The target is a bacterial thioesterase domain-containing protein.

Target sequence: MNEYIHKVKYYECDRMGITHHSNYIRIMEEARVDMLDRLGYGFEKMEAEGVVSPVMEVKCQYRKPTTFQDEIRVEIHLKAVSVFKFTYGYIGRKGDDIVFTGESTHCLTENGRPLKLRERYPKLFVTD

Starting nanobody, numbered sequentially along its chain: EVQLVESGGGLVQAGGSLRLSCVASGIGASLDFMAWYRQPPGNERDWVATIIFGAVSYADSVKGRFTVSRDNAKNTLYLQMNSLEPEDTATYYCWDILGEIWGQGTLVTVSS

The two are predicted to dock like this:
Amino acid sequence: MNEYIHKVKYYECDRMGITHHSNYIRIMEEARVDMLDRLGYGFEKMEAEGVVSPVMEVKCQYRKPTTFQDEIRVEIHLKAVSVFKFTYGYIGRKGDDIVFTGESTHCLTENGRPLKLRERYPKLFVTD
Amino acid sequence: EVQLVESGGGLVQAGGSLRLSCVASGIGASLDFMAWYRQPPGNERDWVATIIFGAVSYADSVKGRFTVSRDNAKNTLYLQMNSLEPEDTATYYCWDILGEIWGQGTLVTVSS
């Protein structure tokens, strides 16, 4: 299970004391970076090879509010794959409650040339 | 859904120029994640250029001779091809990376 734990920081909350909606997009990025690092596909290594992964689209649904010091467990999974495009799905939980869900859609390029994800990064397709 | 239509192909003498157009239509059509490919006769499609958020990259074989531009008001991607060589003869396709949609292609023939 690809799981990332985010503890909500004081500065992430708005005046009402709940996590500002924009920070869930940052939390999704943290989970993605963490997963890629664990697979040996860290951004530092990719960038040294001339590989860039633009974010093309992000969707987020806010199910329940969170606040300072809440621990959000974020599960990330590869939701959809085609030849040059792929989508991650995200589920964020506090205890048994789903607090947010999201998706991000990406491509990969190597020095501008679109890459085929399955051929270049096969460990993303190992389900465990 | 997004549709792509290429135009501007034709017969041109070596050393000449052509400008190809790719018109994107449909709800959600965007020119932010596009590429040009070409398929020479009897060969596989080969990458020509990519535009991602206005940043353009070119294959080495066309760098300095081809220029990608766009007109967002017309939802049109352009490929300006200068100093054409017979080896540039191919069917040219635009490709929407996000939608994974190919156009139908436009034929460019460069004569000696």

The structures and the effect of every sequence change are computed predictions, not measurements.

## Trial 1: Glu100Met

Binder Glu100, in CDR3, hydrogen-bonds to target Ser82 and the backbone of Phe84, and rests against Lys85. Replacing it with methionine is predicted to diminish binding, so the starting design remains the parent sequence. The variant has no reliable modelled pose, but a likely cost is the loss of the carboxylate that accepts those hydrogen bonds.

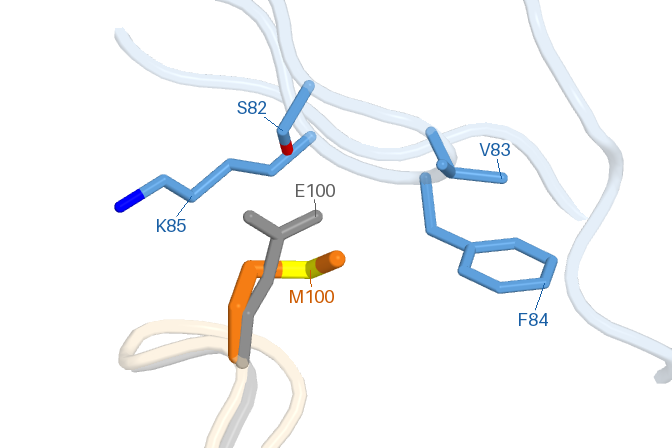
Glu100Met, with the old side chain in gray, the new one in orange, and target Ser82, Val83, Phe84 and Lys85 in blue. Only one of the repeated predictions is pictured each time, with dashes for its possible hydrogen bonds; a bond that most other predictions lack is treated as absent in the text.

## Trial 2: Ser57Leu

Ser57Leu enlarges a small, polar CDR2 residue that lies against Gly112 in a target loop. The variant underperforms badly in silico and is set aside. Its placement on the target is too uncertain to assign contacts. A branched, wholly nonpolar side chain may be a poor match for the exposed backbone of this loop.

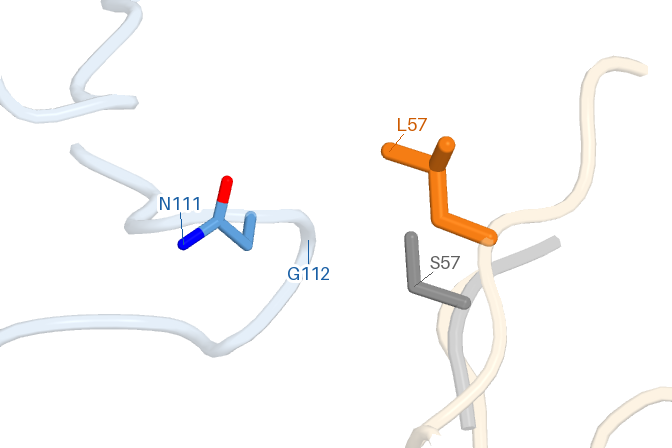
Ser57Leu beside target Asn111 and Gly112.

## Trial 3: Thr50Ala

Thr50, in the binder's CDR2, forms a hydrogen bond with the backbone of target Gly112. Alanine here is predicted to be very harmful, and threonine stays. No dependable pose emerges. Since alanine has no hydroxyl, the simplest inference is that the bond to Gly112 helps hold the nanobody in place.

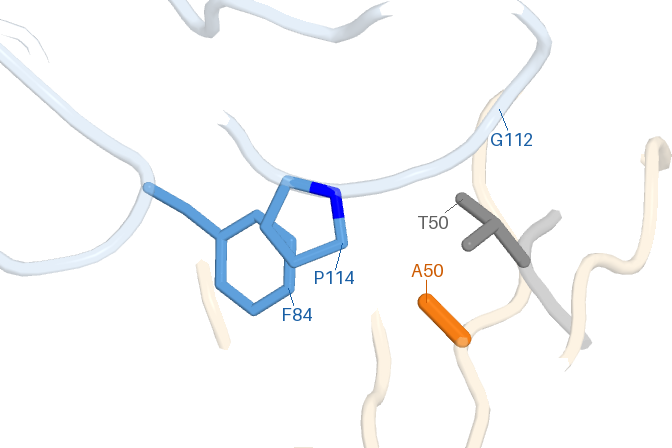
Thr50Ala with target Phe84, Gly112 and Pro114.

## Trial 4: Glu100Leu

Leucine takes the place of binder Glu100, the hydrogen-bonding partner of target Ser82 and the Phe84 backbone. In silico, this variant underperforms the parent sequence and is dropped. Its contacts cannot be read with confidence, but leucine, like methionine, offers a nonpolar surface where the target loop appears to need an acceptor.

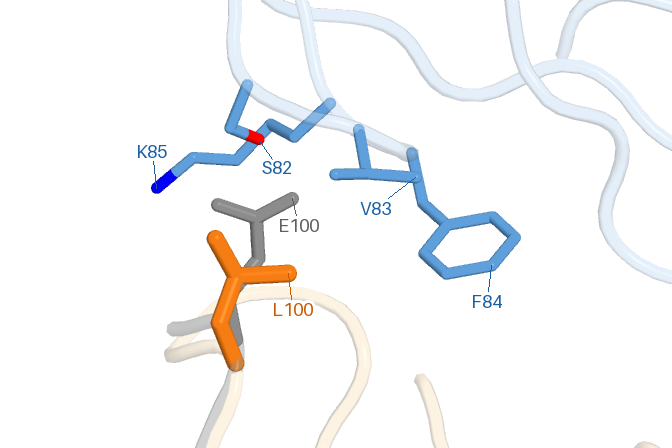
Glu100Leu next to target Ser82, Val83, Phe84 and Lys85.

## Trial 5: Thr50Asp

Thr50Asp puts a carboxylate where the binder's threonine bonds to the backbone of target Gly112. The replacement is predicted to diminish binding sharply and is not kept. The complex is not confidently modelled. Aspartate is close to threonine in size, but its side chain cannot donate a hydrogen bond and its charge is costly to bury, either of which could account for the result.

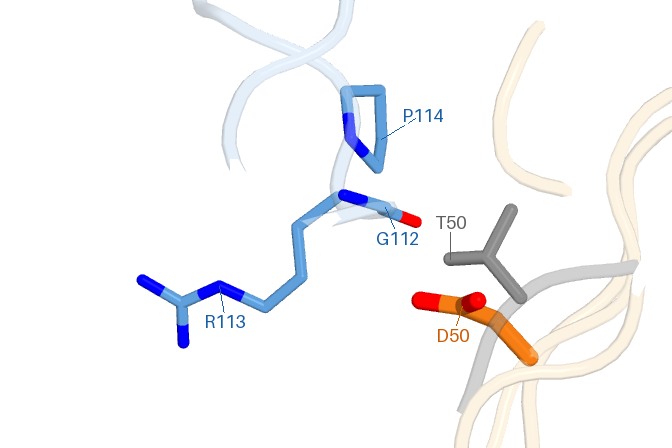
Thr50Asp near target Gly112, Arg113 and Pro114.

## Trial 6: Trp95Tyr and Glu100Trp

Two CDR3 replacements come together. Trp95Tyr shrinks the ring that touches target Phe84, while Glu100Trp puts a bulky aromatic where glutamate meets target Ser82, Phe84 and Lys85. The pair is predicted to be very harmful, and neither is retained. There is no trustworthy pose to inspect. Losing Glu100 is a plausible contributor, given the earlier trials, but the effect of tyrosine cannot be separated from it.

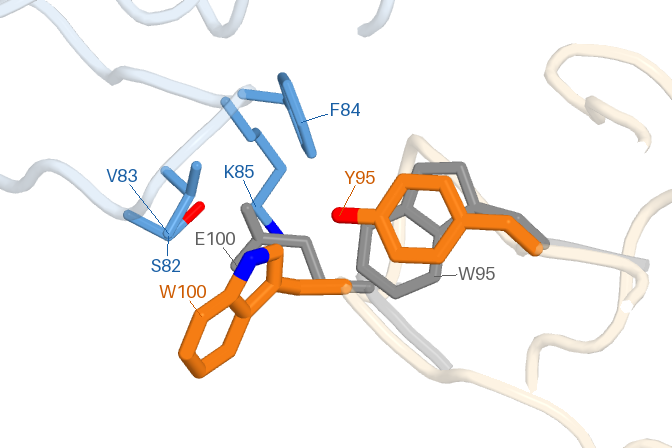
Trp95Tyr and Glu100Trp with target Ser82, Val83, Phe84 and Lys85.

## Trial 7: Ile97Leu

Ile97, in CDR3, sits against target Met56 and Cys107, and Ile97Leu moves its branch point one carbon outward. This replacement is predicted to boost binding, and it enters the parent sequence.

Leu97 keeps both contacts and also reaches target Pro114, suggesting that its shape better fits this hydrophobic patch. A salt bridge between binder framework Asp46 and target Arg113 disappears, so that pairing seems dispensable.

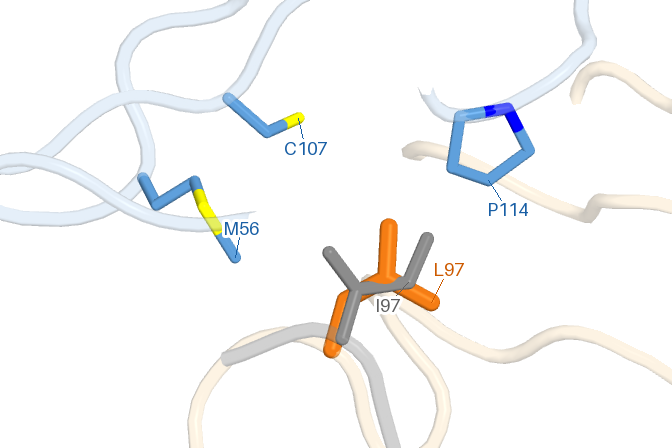
Ile97Leu among target Met56, Cys107 and Pro114.

## Trial 8: Glu100Tyr

In the new parent sequence, Glu100 hydrogen-bonds to target Ser82 and lies along Lys85, with which it forms a salt bridge. With tyrosine in its place, the design underperforms by a wide margin in silico and is discarded. Tyr100 finds no lasting contact with the target. Its ring probably holds the hydroxyl too far out to stand in for glutamate, and it has no charge to pair with the lysine.

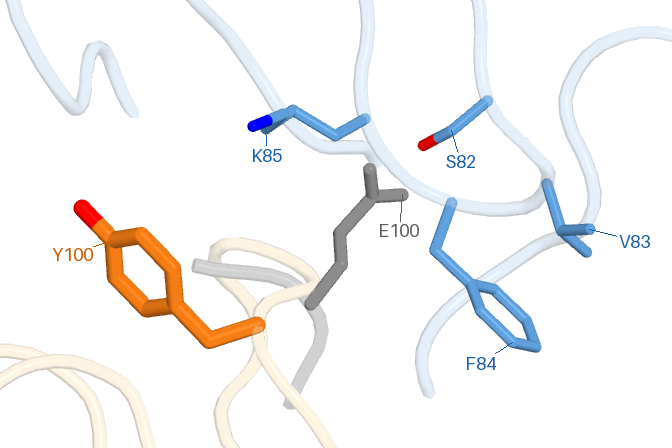
Glu100Tyr alongside target Ser82, Val83, Phe84 and Lys85.

## Trial 9: Glu100Thr

Glu100Thr presents a short, neutral, polar side chain to the glutamate's target partners, Ser82 and Lys85. The change is predicted to be harmful, so Glu100 remains. Threonine still touches Lys85 but makes neither the Ser82 hydrogen bond nor the salt bridge. Polarity alone seems insufficient here without glutamate's reach or charge.

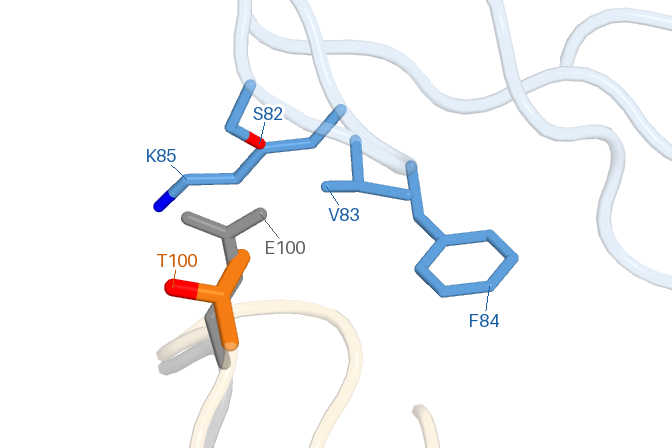
Glu100Thr with target Ser82, Val83, Phe84 and Lys85.

## Trial 10: Leu98Phe

Leu98, in CDR3, contacts target Met56 and hydrogen-bonds through its own backbone to target Lys85. Phenylalanine here is predicted to be harmless but no advantage, and the parent sequence keeps leucine.

Phe98 preserves both interactions, so the larger ring apparently adds little. Nearby, binder Glu100 exchanges its Lys85 salt bridge for hydrogen bonds to the backbone of target Val83 and Phe84, changes that may offset each other.

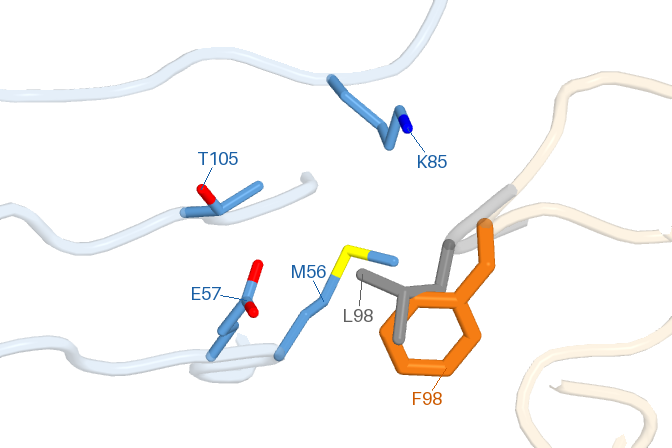
Leu98Phe near target Met56, Glu57, Lys85 and Thr105.

## Trial 11: Phe33Arg and Ser57Gly

Phe33Arg puts a charge in place of the CDR1 ring that meets target Met56, and Ser57Gly removes the side chain beside target Gly112. Together they are predicted to diminish binding, and both are dropped.

Arg33 still contacts Met56, Gly57 only grazes target Asn111 and Gly112, and binder Glu100 loses its salt bridge to Lys85. A poorer hydrophobic match at position 33 or a looser CDR2 could be responsible, and this trial cannot distinguish them.

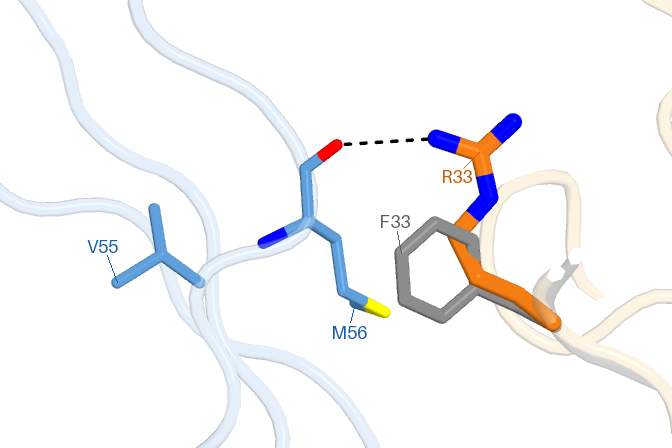
Phe33Arg beside target Val55 and Met56.

## Trial 12: Phe33Trp and Leu98Arg

Binder Phe33 and Leu98 both lean on target Met56. Phe33Trp enlarges the first, and Leu98Arg makes the second long and charged. The combination outperforms the parent sequence in silico, and both replacements are carried forward.

Trp33 spreads across target Pro54, Val55, Met56 and Cys107. Arg98 gives up the Met56 packing but retains the backbone hydrogen bond to target Lys85, while binder Glu100 trades its salt bridge for a bond to the Phe84 backbone. The indole's broader hydrophobic coverage is an appealing explanation, although Trp33 is not tested alone.

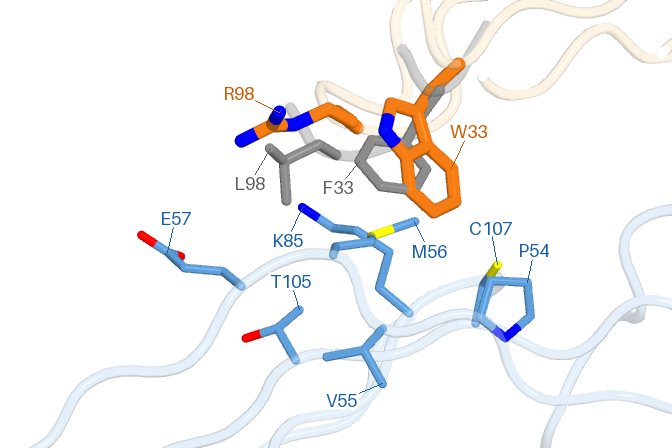
Phe33Trp and Leu98Arg with target Pro54, Val55, Met56, Glu57, Lys85, Thr105 and Cys107.

## Trial 13: Arg98Phe

Binder Arg98 engages target Lys85 through its own backbone, and Arg98Phe makes the position hydrophobic again. This is predicted to be harmful, so arginine stays.

Phe98 keeps the backbone bond and restores contact with target Met56, but binder Trp33 loses touch with target Val55. Phenylalanine matches leucine when position 33 is smaller, so two bulky rings may now be competing for room around Met56.

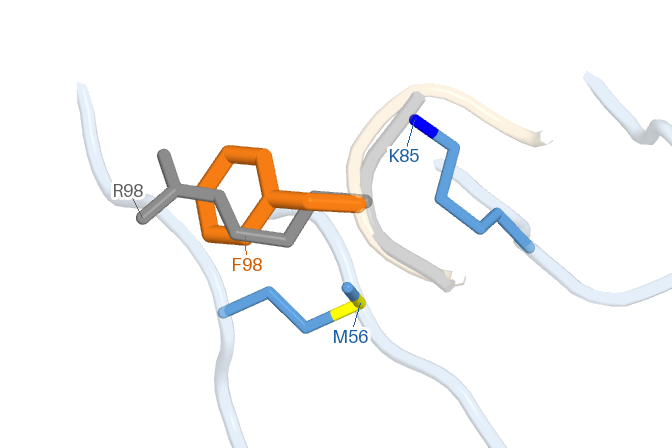
Arg98Phe next to target Met56 and Lys85.

## Trial 14: Trp95Leu

Binder Trp95 now lies against target Phe84 and Pro114, and Trp95Leu substitutes a much smaller aliphatic side chain. The replacement is predicted to be helpful and joins the parent sequence.

Leu95 touches only Phe84, and binder Leu97 leaves target Met56 and Cys107. Meanwhile, binder Glu100 gains packing against target Val83 and Phe84 and a hydrogen bond to the Lys85 backbone. Removing bulk probably lets CDR3 settle more closely against this loop, so the benefit may come through a neighbouring residue.

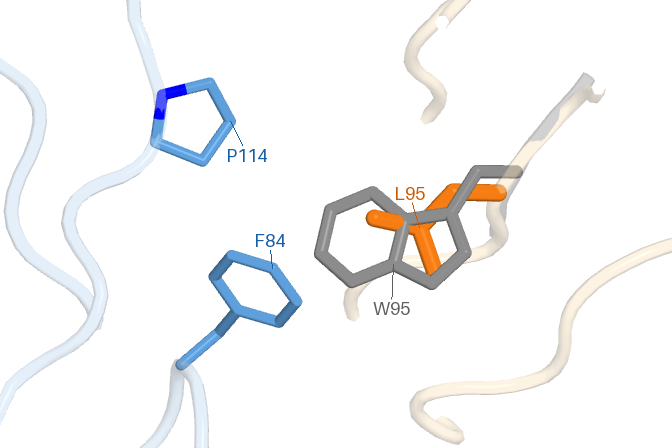
Trp95Leu with target Phe84 and Pro114.

## Trial 15: Leu97Met

Leu97Met gives an unbranched, flexible side chain to the CDR3 position that now contacts target Phe84 and Pro114. Predicted binding is essentially unchanged, and leucine is retained. Met97 holds on to Pro114 and exchanges Phe84 for Cys107, apparently an even trade between hydrophobic contacts.

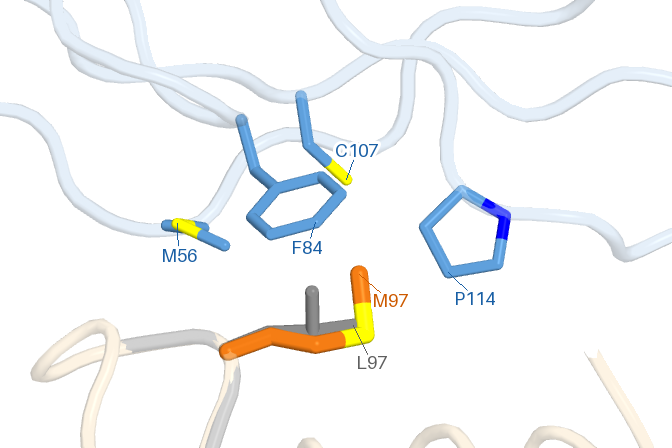
Leu97Met among target Met56, Phe84, Cys107 and Pro114.

## Trial 16: Thr50Tyr

Thr50Tyr replaces the binder's short hydrogen-bonding partner for the target Gly112 backbone with a ring that also bears a hydroxyl. The variant underperforms severely in silico and is not adopted.

Tyr50 presses against target Thr109, Gly112 and Pro114, but the hydrogen bond is gone. Elsewhere, binder Asp46 regains its salt bridge with target Arg113, and binder Glu100 no longer rests against Lys85. The ring may shift the whole nanobody, and the added contacts do not appear to make up for the lost bond.

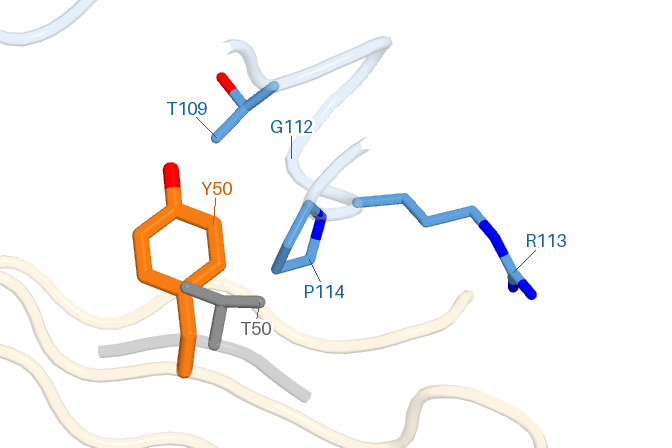
Thr50Tyr beside target Thr109, Gly112, Arg113 and Pro114.

## Trial 17: Ser57Arg

Binder Ser57 still touches target Gly112, and Ser57Arg introduces a long, positively charged side chain. The replacement is predicted to be harmless, with no gain, so serine stays.

Arg57 lies along target Asn111 and Gly112 and hydrogen-bonds to the Asn111 backbone. The cost of ordering a flexible side chain may cancel that benefit. Size alone seems unlikely to explain the earlier leucine result, though that trial has a different parent sequence.

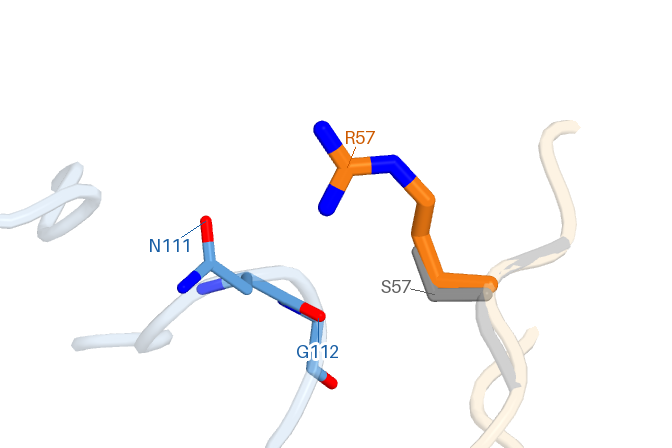
Ser57Arg alongside target Asn111 and Gly112.

## Trial 18: Arg98Glu

In this parent sequence, Arg98 hydrogen-bonds to the backbone of target Met56, and its own backbone bonds to target Lys85. Arg98Glu reverses its charge. The two designs perform about equally in silico, and arginine is kept. Glu98 loses the Met56 bond and preserves the one to Lys85, which suggests that neither the positive charge nor the Met56 bond contributes much.

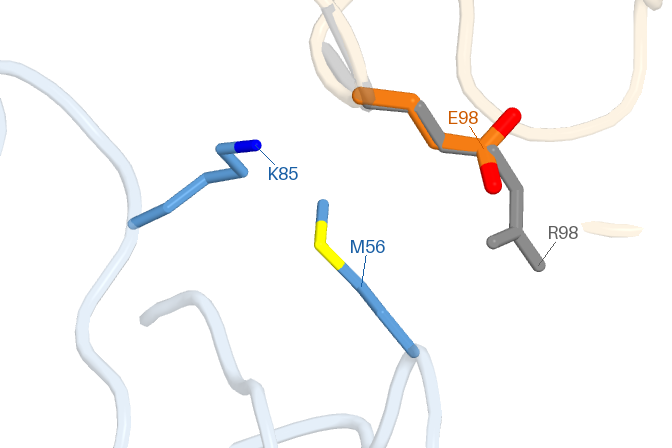
Arg98Glu near target Met56 and Lys85.

## Trial 19: Gly99Trp

Gly99, in the binder's CDR3, makes only glancing contact with target Lys85. Replacing it with tryptophan is predicted to be neutral, leaving the parent sequence as it is. Trp99 forms no persistent contact with the target, so its side chain probably points toward solvent.

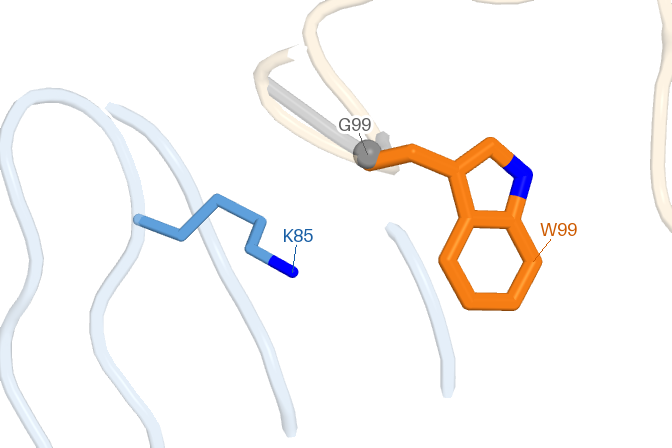
Gly99Trp with target Lys85.

## The final design and what the target favors

The best design is the one from trial 14, which carries Phe33Trp, Trp95Leu, Ile97Leu and Leu98Arg. It far outperforms the starting nanobody in silico, and its interface is modelled with confidence.

Final sequence: EVQLVESGGGLVQAGGSLRLSCVASGIGASLDWMAWYRQPPGNERDWVATIIFGAVSYADSVKGRFTVSRDNAKNTLYLQMNSLEPEDTATYYCLDLRGEIWGQGTLVTVSS

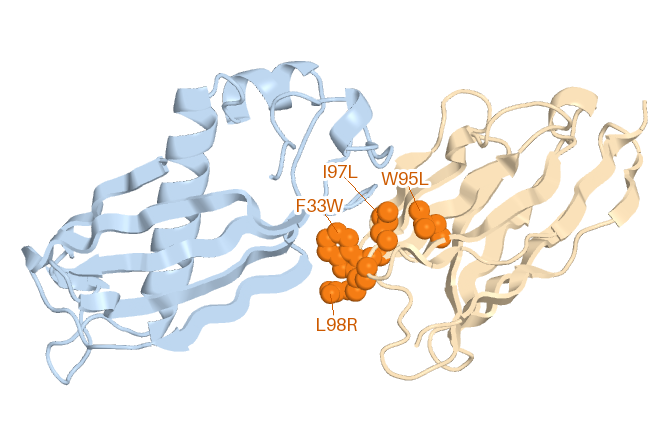
The whole final complex, with the target in pale blue, the binder in pale orange and the side chains that differ from the start as orange spheres.

The predictions favor two polar anchors, each facing a target loop. Binder Thr50 bonds to the Gly112 backbone and appears to need a short side chain with a hydroxyl, since alanine, aspartate and tyrosine are all predicted to be very harmful. Binder Glu100 bonds to Ser82 and the backbone of Val83, Phe84 and Lys85. Every replacement tried there underperforms in silico, and its hydrogen bonds seem to matter more than its salt bridge, which the final design lacks.

Between the anchors, the predictions favor hydrophobic side chains sized to their sites. Binder Trp33, introduced together with Arg98, covers target Pro54, Val55, Met56 and Cys107. Leucine is preferred to tryptophan at binder position 95, against target Phe84, and leucine or methionine suits position 97, near target Pro114. The binder's framework also takes part, with Trp47 against target Gly112, Arg113 and Pro114 and Trp102 against Phe84, though neither is varied.

The remaining binder positions allow more freedom. Position 98 keeps its backbone bond to target Lys85 with every residue tried and accepts either charge, position 57 takes serine or arginine, and position 99 tolerates tryptophan without benefit. The predictions argue against replacing either anchor, against leucine at 57, and against phenylalanine at 98 when Trp33 is present.